# Reading a helical binder against HspQ, one step at a time

The target is the heat shock protein HspQ, possibly a single domain of it. The starting design is an 82-residue helical minibinder.

Target sequence: MAPTARFYIGQIVYHRRLAYRGVVVDADPEYSGSDAWYDSVARSRPPRNEPWYRILVDGTEQETYVAERHLAPDPTGEPVRHPEVERSFRGYAEGRYQVDTH

Starting binder: GPSEVANRFVAIILEYFGKVADGLTEEEFEKEAKKIVASALERALGELGSEEDKEELRELAKLEEDEVEMLFSAMFVRLRKQ

Co-folded model of the target and the binder:
């Protein structure tokens, strides 16, 4: 049985070790990248069989792809500054972003 | 918890990595990642005004090899699309 995702699209999170924050824009039920890339650069060996998330990183134009175990909910709930936020979500309220269902 | 100093440091790293990342082997990735972290540290220290913030950054920059790898593995989505 595939593990249940802890974080939702629009949730503001931070990386537990690197302490940067961002907003979830996509979630995969398990690692969906290439085997070659994983073997080459993922030497910390985060589990492939847990959810992985695409994160718009606050204060940047970049995104990251992070295993669930490395994330935690952002305690501040402050907005995320990223050019893709406005096109990705319809709004921000109560410490989270709302997905456009159109 | 999250840290503005850490966030800015990571932002600089991501900016630099975005300029160089395509096609790296494991050995090239490790070498390039170390150079990027060192360059980002120098730039971020130059931007900070308080000694407390600089000390926090110096502690962050003591990343172990697996922590550096974790940062750059988090950029996988970009490399996958290329």
């Amino acid at each position: 049985m595939a593990p249940t995702a802890r974080f939702y699209i629009g949730q503001i999170v931070y990386h537990r070790r690197l302490a940067y924050r961002g907003v979830v824009v996509d979630a995969d039920p398990e690692y969906s990248g290439s085997d070659a890339w994983y073997d080459s650069v993922a030497r910390s060996r985060p589990p492939r069989n847990e959810p992985w998330y695409r994160i718009l990183v606050d204060g940047t134009e970049q995104e990251t792809y992070v295993a669930e175990r490395h994330l935690a909910p952002d305690p501040t709930g402050e907005p995320v500054r990223h050019p893709e936020v406005e096109r990705s979500f319809r709004g921000y309220a109560e410490g989270r972003y709302q997905v456009d269902t159109h | 918890g999250p840290s503005e100093v850490a966030n800015r440091f990571v932002a600089i790293i991501l900016e630099y990595f975005g300029k160089v990342a395509d096609g790296l082997t494991e050995e090239e990735f490790e070498k390039e990642a170390k150079k990027i972290v060192a360059s980002a540290l120098e730039r971020a220290l130059g931007e900070l005004g308080s000694e407390e913030d600089k000390e926090e950054l110096r502690e962050l920059a003591k990343l172990e090899e697996d922590e550096v790898e974790m940062l750059f593995s988090a950029m996988f989505v970009r490399l996958r699309k290329q």

The binder's N-terminal loop and helix 1 lie along target strand residues Y14, A19 and Y20, with N7 hydrogen-bonding to the backbone of R21 and D58. L14 reaches V57, Q62 and T64. Helix 2 brings E26 and E30 to the target's R43. Helix 4 supplies the longest stretch: D66 pairs with R17, E69 with R43, and F76 and L79 pack against W37.

These effects are computed, not measured: both the structures and the interface rankings come from prediction. Each step is compared with the parent, the best design so far.

## Step 1: G1M + E26L + L79K

Is the G1M + E26L + L79K variant affinity-enhancing, affinity-reducing or neutral toward the target?

Predicted neutral, so the parent stays. In the loop, M1 adds a backbone hydrogen bond to Y14 and packs on P75. In helix 2, L26 still covers S40 but gives up the salt bridge to the target's R43. In helix 4, K79 loses L79's packing on W37. Gains and losses may simply offset.

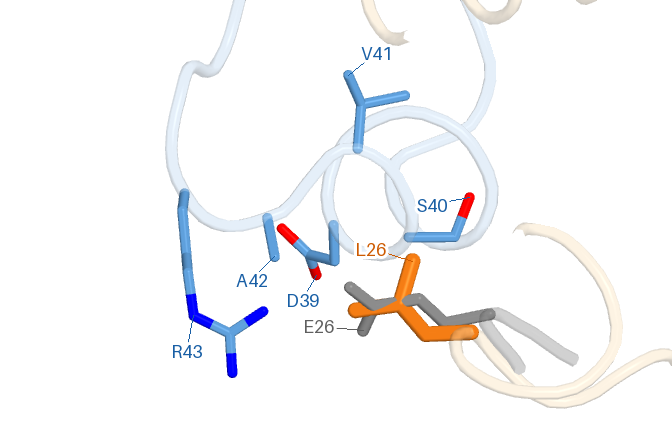
Close-up of E26L, old side chain gray and new one orange, with target residues D39, S40, V41, A42 and R43 in blue. Only one of the repeated predictions is pictured each time, with dashes for its possible hydrogen bonds; the text counts only contacts that most of the models share.

## Step 2: M70R + A74M + L79Q

Suppose M70R + A74M + L79Q were present. Would this binder become a poorer binder of the target?

Yes, a much poorer one by prediction; the parent stays. All three replacements are in helix 4, where M70 packs on R17 and H70, A74 pairs backbone to backbone with Y65, and L79 packs on W37. The variant has no reliable predicted placement, so its new contacts can't be read. One plausible problem is R70's positive charge near the target's R17.

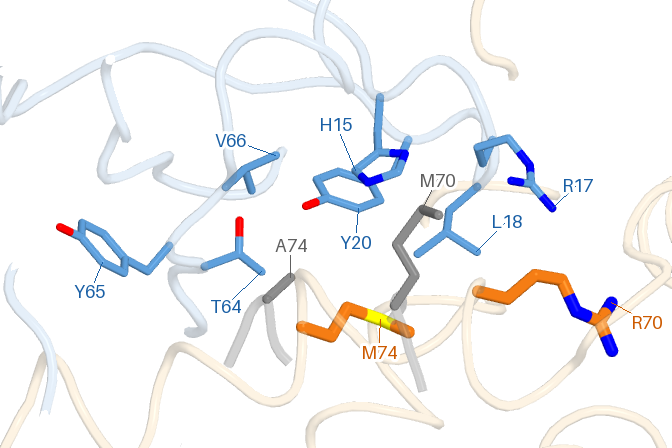
Close-up of A74M and M70R, with target residues H15, R17, L18, Y20, T64, Y65 and V66.

## Step 3: S3Q + R78K

What happens to binding in the S3Q + R78K variant?

It likely goes down, and by a lot; the parent stays. S3, in the N-terminal loop, shares a backbone-to-backbone hydrogen bond with A19, while R78 in helix 4 only grazes Q62. The model gives no dependable position for either new side chain. The bulkier Q3 may disturb the close approach to A19, but the pair is untested separately.

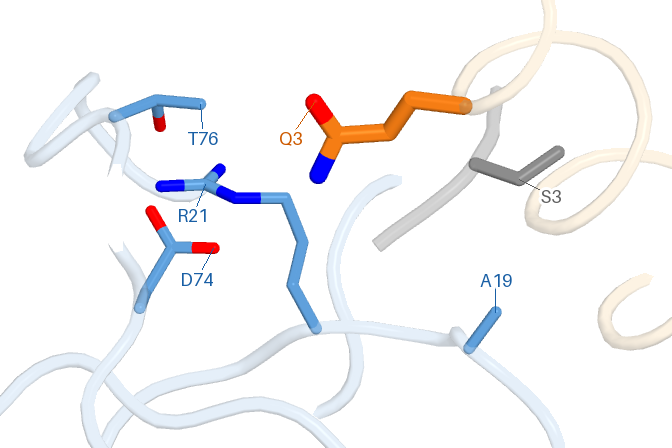
Close-up of S3Q, with target residues A19, R21, D74 and T76.

## Step 4: R43K + M75F + L79K

Is the R43K + M75F + L79K variant affinity-enhancing, affinity-reducing or neutral?

Predicted affinity-enhancing, and it becomes the new parent. The binder's own residue 43, in helix 2, has no steady contact before or after. In helix 4, F75 now packs on Q62, where M75 only brushed W37 and T64; K79 swaps packing on W37 for a faint touch on R54. The binder also shifts: E26 gains W37 and a hydrogen bond to S34, while D66 loses its salt bridge to R17. F75's broader surface may help, though the shift blurs any credit.

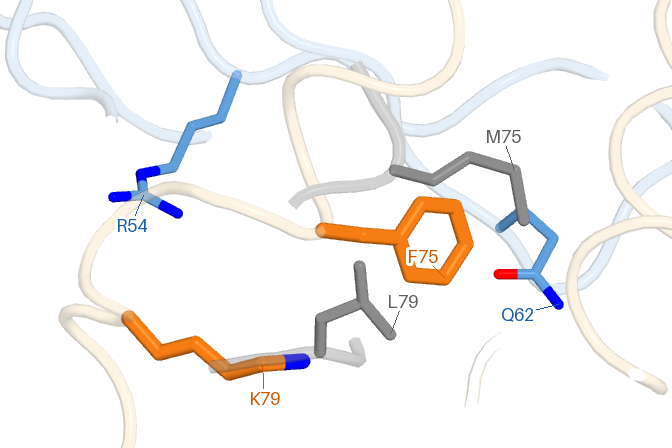
Close-up of M75F and L79K, the old binder laid onto the new pose, with target residues R54 and Q62.

## Step 5: P2K + F76L + R80K

Suppose P2K + F76L + R80K were present. Would this binder become a poorer binder?

Yes, a much poorer one is expected, and the parent stays. P2 packs on Y14 and P75 from the loop; K2 holds nothing steadily. In helix 4, L76 keeps F76's packing on W37, and K80 leaves R80's uneasy position near R54, another positive charge. The pose moves, and S3 loses its backbone bond to A19. Lysine's charged, flexible chain is probably a weak substitute for proline's packing at position 2.

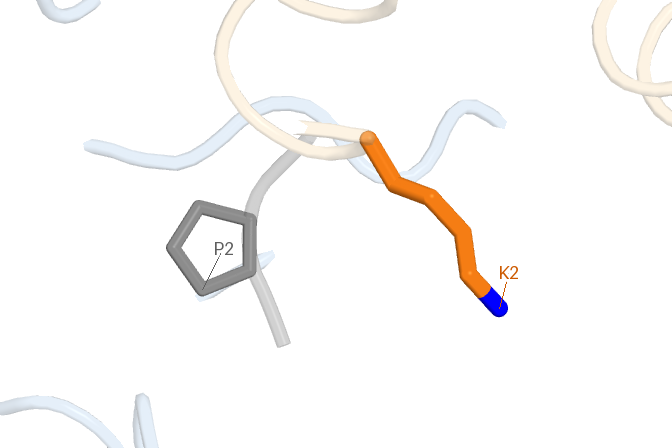
Close-up of P2K, the old binder laid onto the new pose, with no target residue near enough to be drawn.

## Step 6: P2F + L14F

What happens to binding in the P2F + L14F variant?

It likely goes down sharply; the parent stays. P2 covers Y14 and P75, and L14, in helix 1, packs among V57, Q62 and T64. Neither phenylalanine is placed with confidence. Both are larger than what they replace, so crowding is a reasonable guess, but which one matters is unresolved.

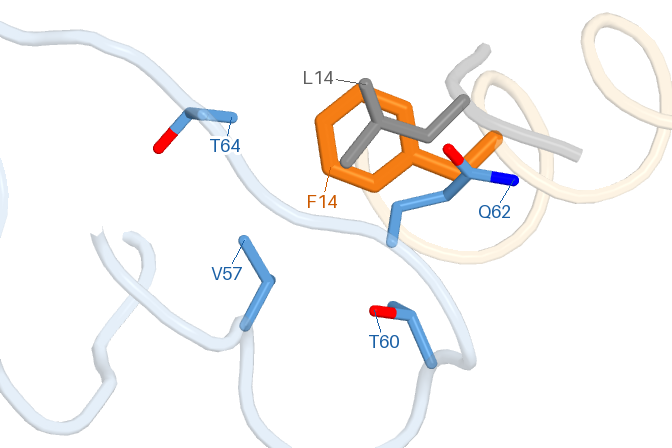
Close-up of L14F, with target residues V57, T60, Q62 and T64.

## Step 7: L41R + S73G

Is the L41R + S73G variant affinity-enhancing, affinity-reducing or neutral?

Predicted affinity-enhancing; this is the new parent. Residue 41 of the binder, in helix 2, has no steady target contact in either form. In helix 4, S73 hydrogen-bonds to W37 and packs on W37 and Y65, whereas G73 only skims W37 and V41. The pose shifts and loses further contacts, including E64 on R17. The contact changes don't explain the gain.

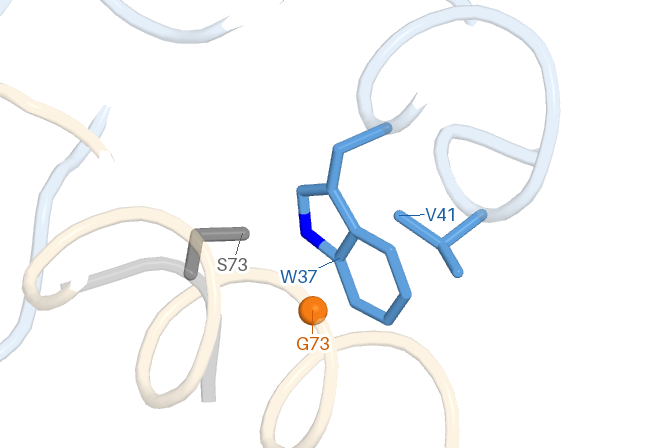
Close-up of S73G, the old binder laid onto the new pose, with target residues W37 and V41.

## Step 8: P2H + G18K + M70T

Suppose P2H + G18K + M70T were present. Would this binder become a poorer binder?

Yes, much poorer by prediction, so the parent stays. H2 still packs on Y14 but trades P75 for R21. K18, in helix 1, gains packing on Q62. In helix 4, T70 gives up M70's packing on R17 and L18 for a light touch on S44, and F72 loses W37. Threonine's shorter side chain probably can't cover what methionine did.

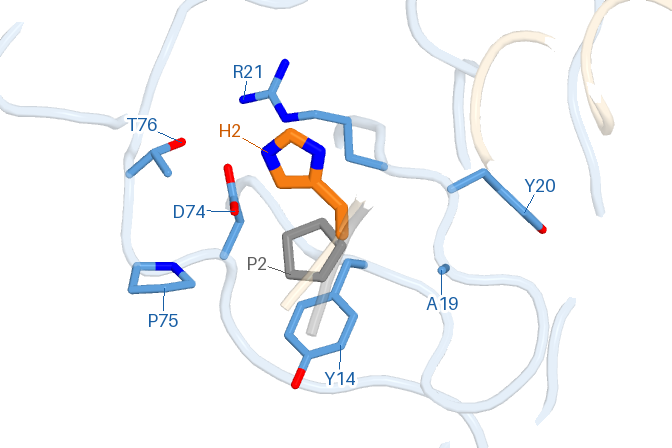
Close-up of P2H, with target residues Y14, A19, Y20, R21, D74, P75 and T76.

## Step 9: A6E + E69P + M70F + R80A

What happens to binding in the A6E + E69P + M70F + R80A variant?

It likely drops a long way; the parent stays. A6, in helix 1, packs on A19. In helix 4, E69 forms a salt bridge with the target's R43, M70 covers R17 and L18, and R80 lightly meets S32. The new placements are too uncertain to interpret. Proline tends to disrupt a helix and can't replace E69's charge, a likely but unisolated cause.

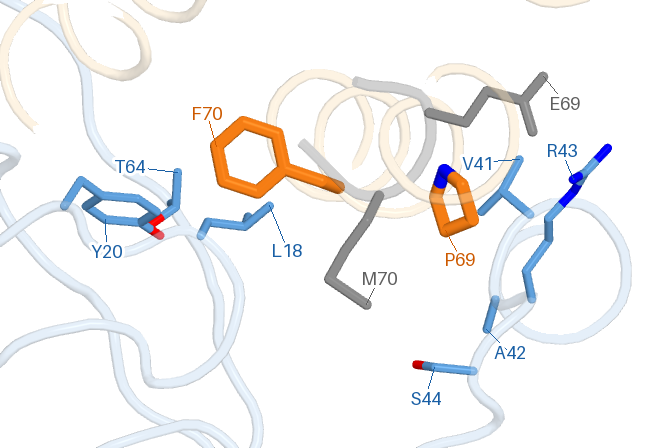
Close-up of M70F and E69P, the variant laid onto the earlier design's pose, with target residues L18, Y20, V41, A42, R43, S44 and T64.

## Step 10: A6I + K62V + E69G + F76L

Is the A6I + K62V + E69G + F76L variant affinity-enhancing, affinity-reducing or neutral?

Predicted strongly affinity-reducing; the parent stays. The parent has A6 on A19, K62 in helix 3 just reaching R17 and A19, E69 paired with the target's R43, and F76 on W37. No new contact can be trusted here. G69 has no side chain to answer R43's charge, which may contribute to the fall.

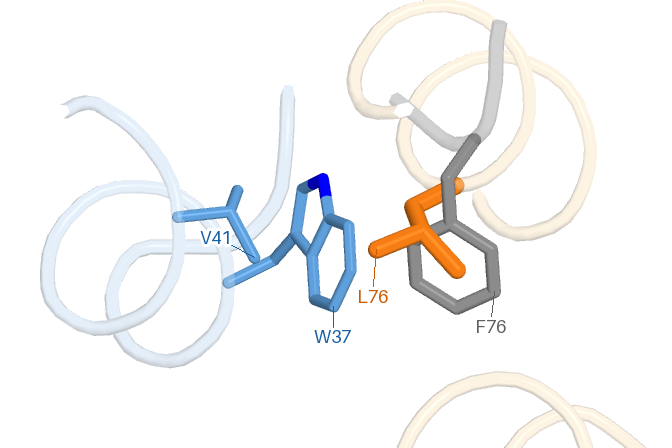
Close-up of F76L, the variant laid onto the earlier design's pose, with target residues W37 and V41.

## Step 11: E15M + K62F + R78F

Suppose E15M + K62F + R78F were present. Would this binder become a poorer binder?

Yes, a far poorer one is predicted, and the parent stays. E15, in helix 1, packs on T60 and hydrogen-bonds to Q62 and the backbone of E61; M15 keeps none of this. F62 has no steady contact. F78 still packs on E63 and adds R54, but F72 comes away from W37. Several things change at once, and the contacts single out no cause.

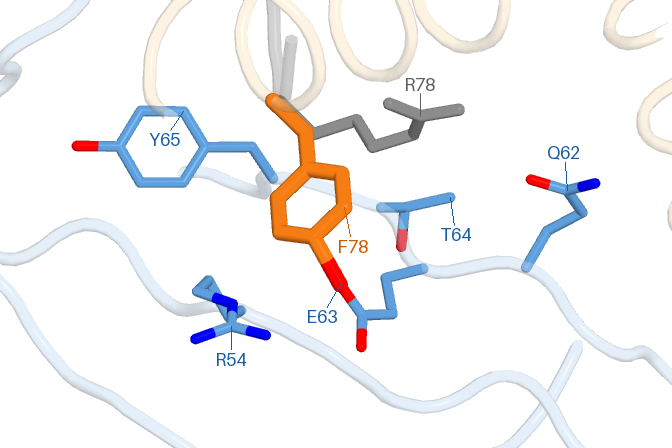
Close-up of R78F, with target residues R54, Q62, E63, T64 and Y65.

## Step 12: E15K + G49E

What happens to binding in the E15K + G49E variant?

It likely stays put, and so does the parent. K15 loses the same contacts with T60, E61 and Q62 that M15 did, while loop residue 49 touches nothing steadily in either form. E15 also sits near E61, a like charge, so relief there may balance the lost bonds. That weakens the case against E15's loss in step 11.

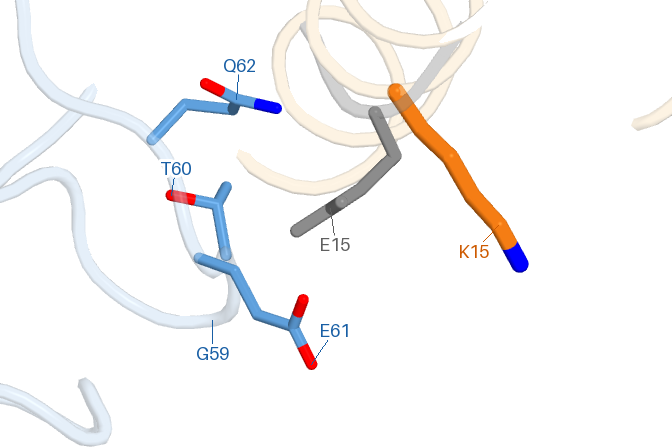
Close-up of E15K, with target residues G59, T60, E61 and Q62.

## Step 13: N7D + G73R + F75N + F76N

Is the N7D + G73R + F75N + F76N variant affinity-enhancing, affinity-reducing or neutral?

Predicted strongly affinity-reducing; the parent stays. N7 packs on Y20 and bonds to the backbone of R21 and D58. In helix 4, G73 sits lightly by W37 and V41, F75 packs on Q62, and F76 on W37. The replacements lack a credible pose. Swapping two aromatic rings for small polar groups probably costs packing, though N7D and G73R are confounded with it.

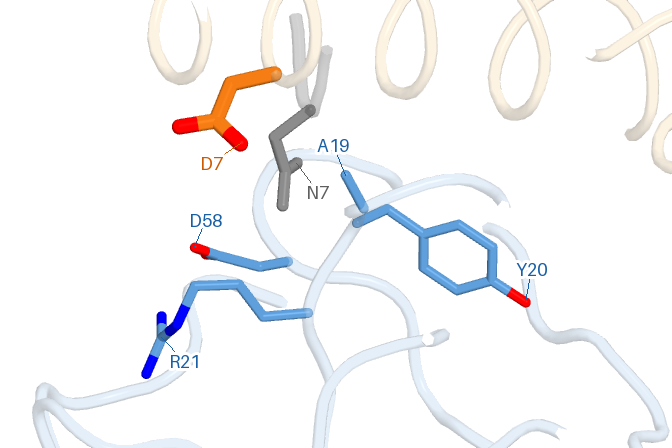
Close-up of N7D, the variant laid onto the earlier design's pose, with target residues A19, Y20, R21 and D58.

## Step 14: G1P + A11V + E30W + K81Q

Suppose G1P + A11V + E30W + K81Q were present. Would this binder become a poorer binder?

Yes, much poorer by prediction; the parent stays. Locally there are gains: P1 packs on P75, V11 on T60, and W30 on V41 as well as W37. Q81 eases K81's like-charge proximity to R54. Yet P2 leaves P75, and N7 loses Y20 and its bond to R21's backbone. The added bulk may push helix 1 out of register with its strand, but no single replacement can be blamed.

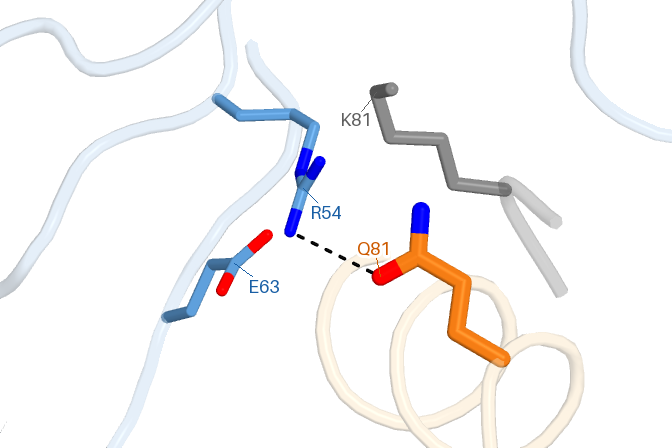
Close-up of K81Q, the old binder laid onto the new pose, with target residues R54 and E63.

## Step 15: G1M + E26L + E67L + F72L

What happens to binding in the G1M + E26L + E67L + F72L variant?

It likely goes up, and this becomes the parent. M1 bonds through its backbone to Y14 and packs on P75. L26 packs on W37 and S40, where E26 had no steady contact. In helix 4, L67 gives up a salt bridge to R17 but keeps L18, and L72 moves from W37 to V41. E69 also gains packing on the target's R43. Greasier side chains seem to suit this surface, though the four arrive together.

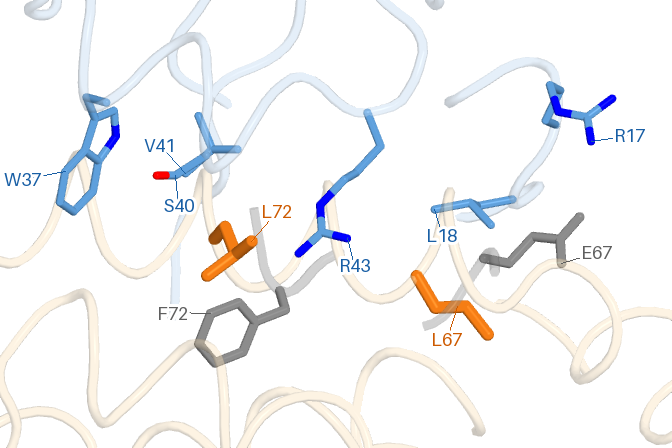
Close-up of F72L and E67L, with target residues R17, L18, W37, S40, V41 and R43.

## Step 16: M1G + L57V + L72K

Is the M1G + L57V + L72K variant affinity-enhancing, affinity-reducing or neutral?

Predicted neutral; the parent stays. G1 drops to a faint touch on Y14 and A19, and helix 3 residue 57 has no steady contact either way. K72 keeps V41, adds S40, and hydrogen-bonds to the backbone of both W37 and S40. Meanwhile E69 loses its packing on R43 and its bond to that residue's backbone. Lysine's long chain, part greasy and part polar, may let it substitute here.

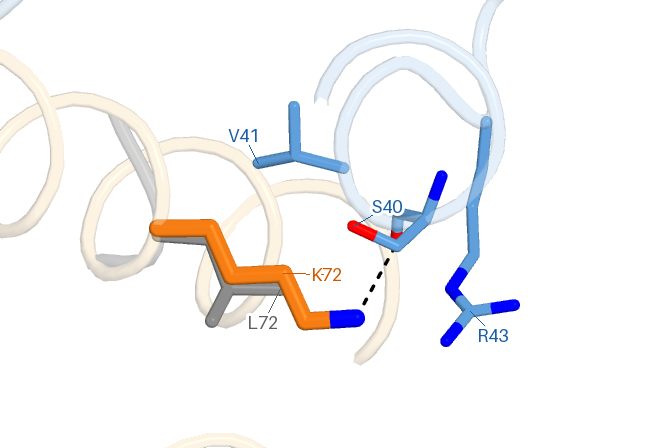
Close-up of L72K, with target residues S40, V41 and R43.

## Step 17: E30L + V77H

Suppose E30L + V77H were present. Would this binder become a poorer binder?

Yes, a poorer one is expected, and the parent stays. In helix 2, L30 loses E30's hydrogen bond to S40. In helix 4, H77 loses V77's packing on E63 and Y65. L26 and F75 also come off W37. Leucine's side chain can't hydrogen-bond to S40, which may account for part of the loss.

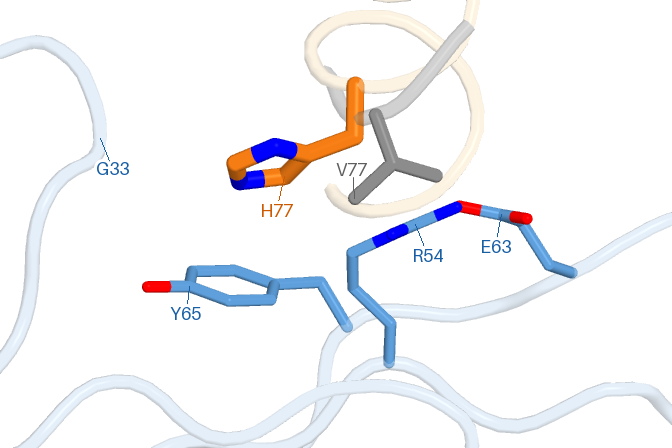
Close-up of V77H, with target residues G33, R54, E63 and Y65.

## Step 18: S3L + L14T + G18Q

What happens to binding in the S3L + L14T + G18Q variant?

It likely goes down steeply; the parent stays. L3 packs on A19 but loses the backbone pairing there. T14 keeps T60 and Q62 but not V57, and Q18 only brushes E61 and Q62. M1 and P2 both let go of Y14. Threonine is smaller and more polar than leucine, so weaker packing on V57 is one likely cost.

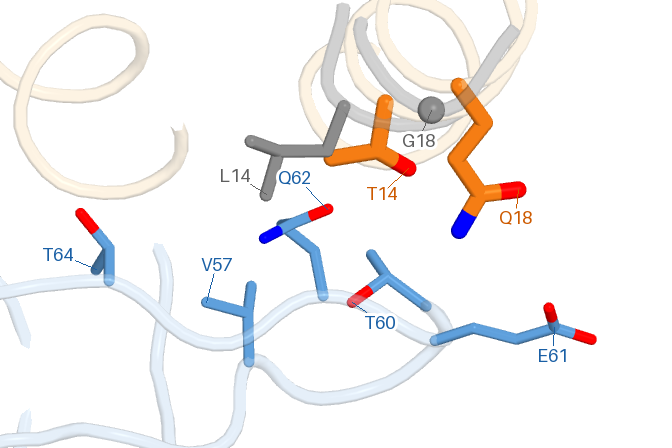
Close-up of L14T and G18Q, with target residues V57, T60, E61, Q62 and T64.

## The final design

The step 15 design is the overall best, predicted to be far better than the start. It carries G1M, E26L, L41R, R43K, E67L, F72L, S73G, M75F and L79K.

Final binder: MPSEVANRFVAIILEYFGKVADGLTLEEFEKEAKKIVASAREKALGELGSEEDKEELRELAKLEEDLVEMLLGAFFVRKRKQ

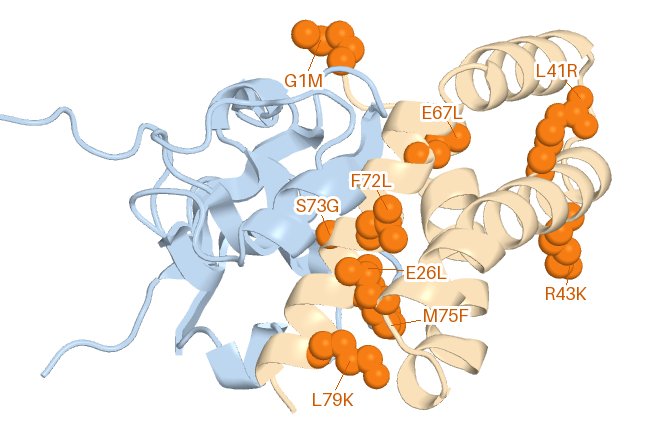
The whole final complex, target pale blue and binder pale orange, with side chains that differ from the start as orange spheres.

## What this target wants from a binder

The predictions favor a snug N-terminal edge: P2 on Y14 and P75, S3 paired with A19's backbone, small A6 on A19, and N7 bonded to the backbone of R21 and D58. Every replacement tried at these positions sits in a losing set, though always with company. L14 is similar: larger phenylalanine and smaller, polar threonine both appear in failures.

Around W37, S40 and V41, the predictions favor greasy side chains, with L26, F75 and F76 doing most of the work. Position 72 is more forgiving, accepting leucine or lysine. E30 looks worth keeping for S40, and V77 for Y65.

Near the target's R43 and S44, an acid at 69 is the safer choice; proline and glycine there both accompany large losses. M70 covers L18 and Y20, and arginine, threonine and phenylalanine all fare badly in its place, again in mixed sets.

Positions 1 and 15 look tolerant, since large contact changes there can leave the ranking level. Above all, avoid trading buried packing for charge or bulk, and be wary of counting a new local contact as a gain when the rest of the helix slips.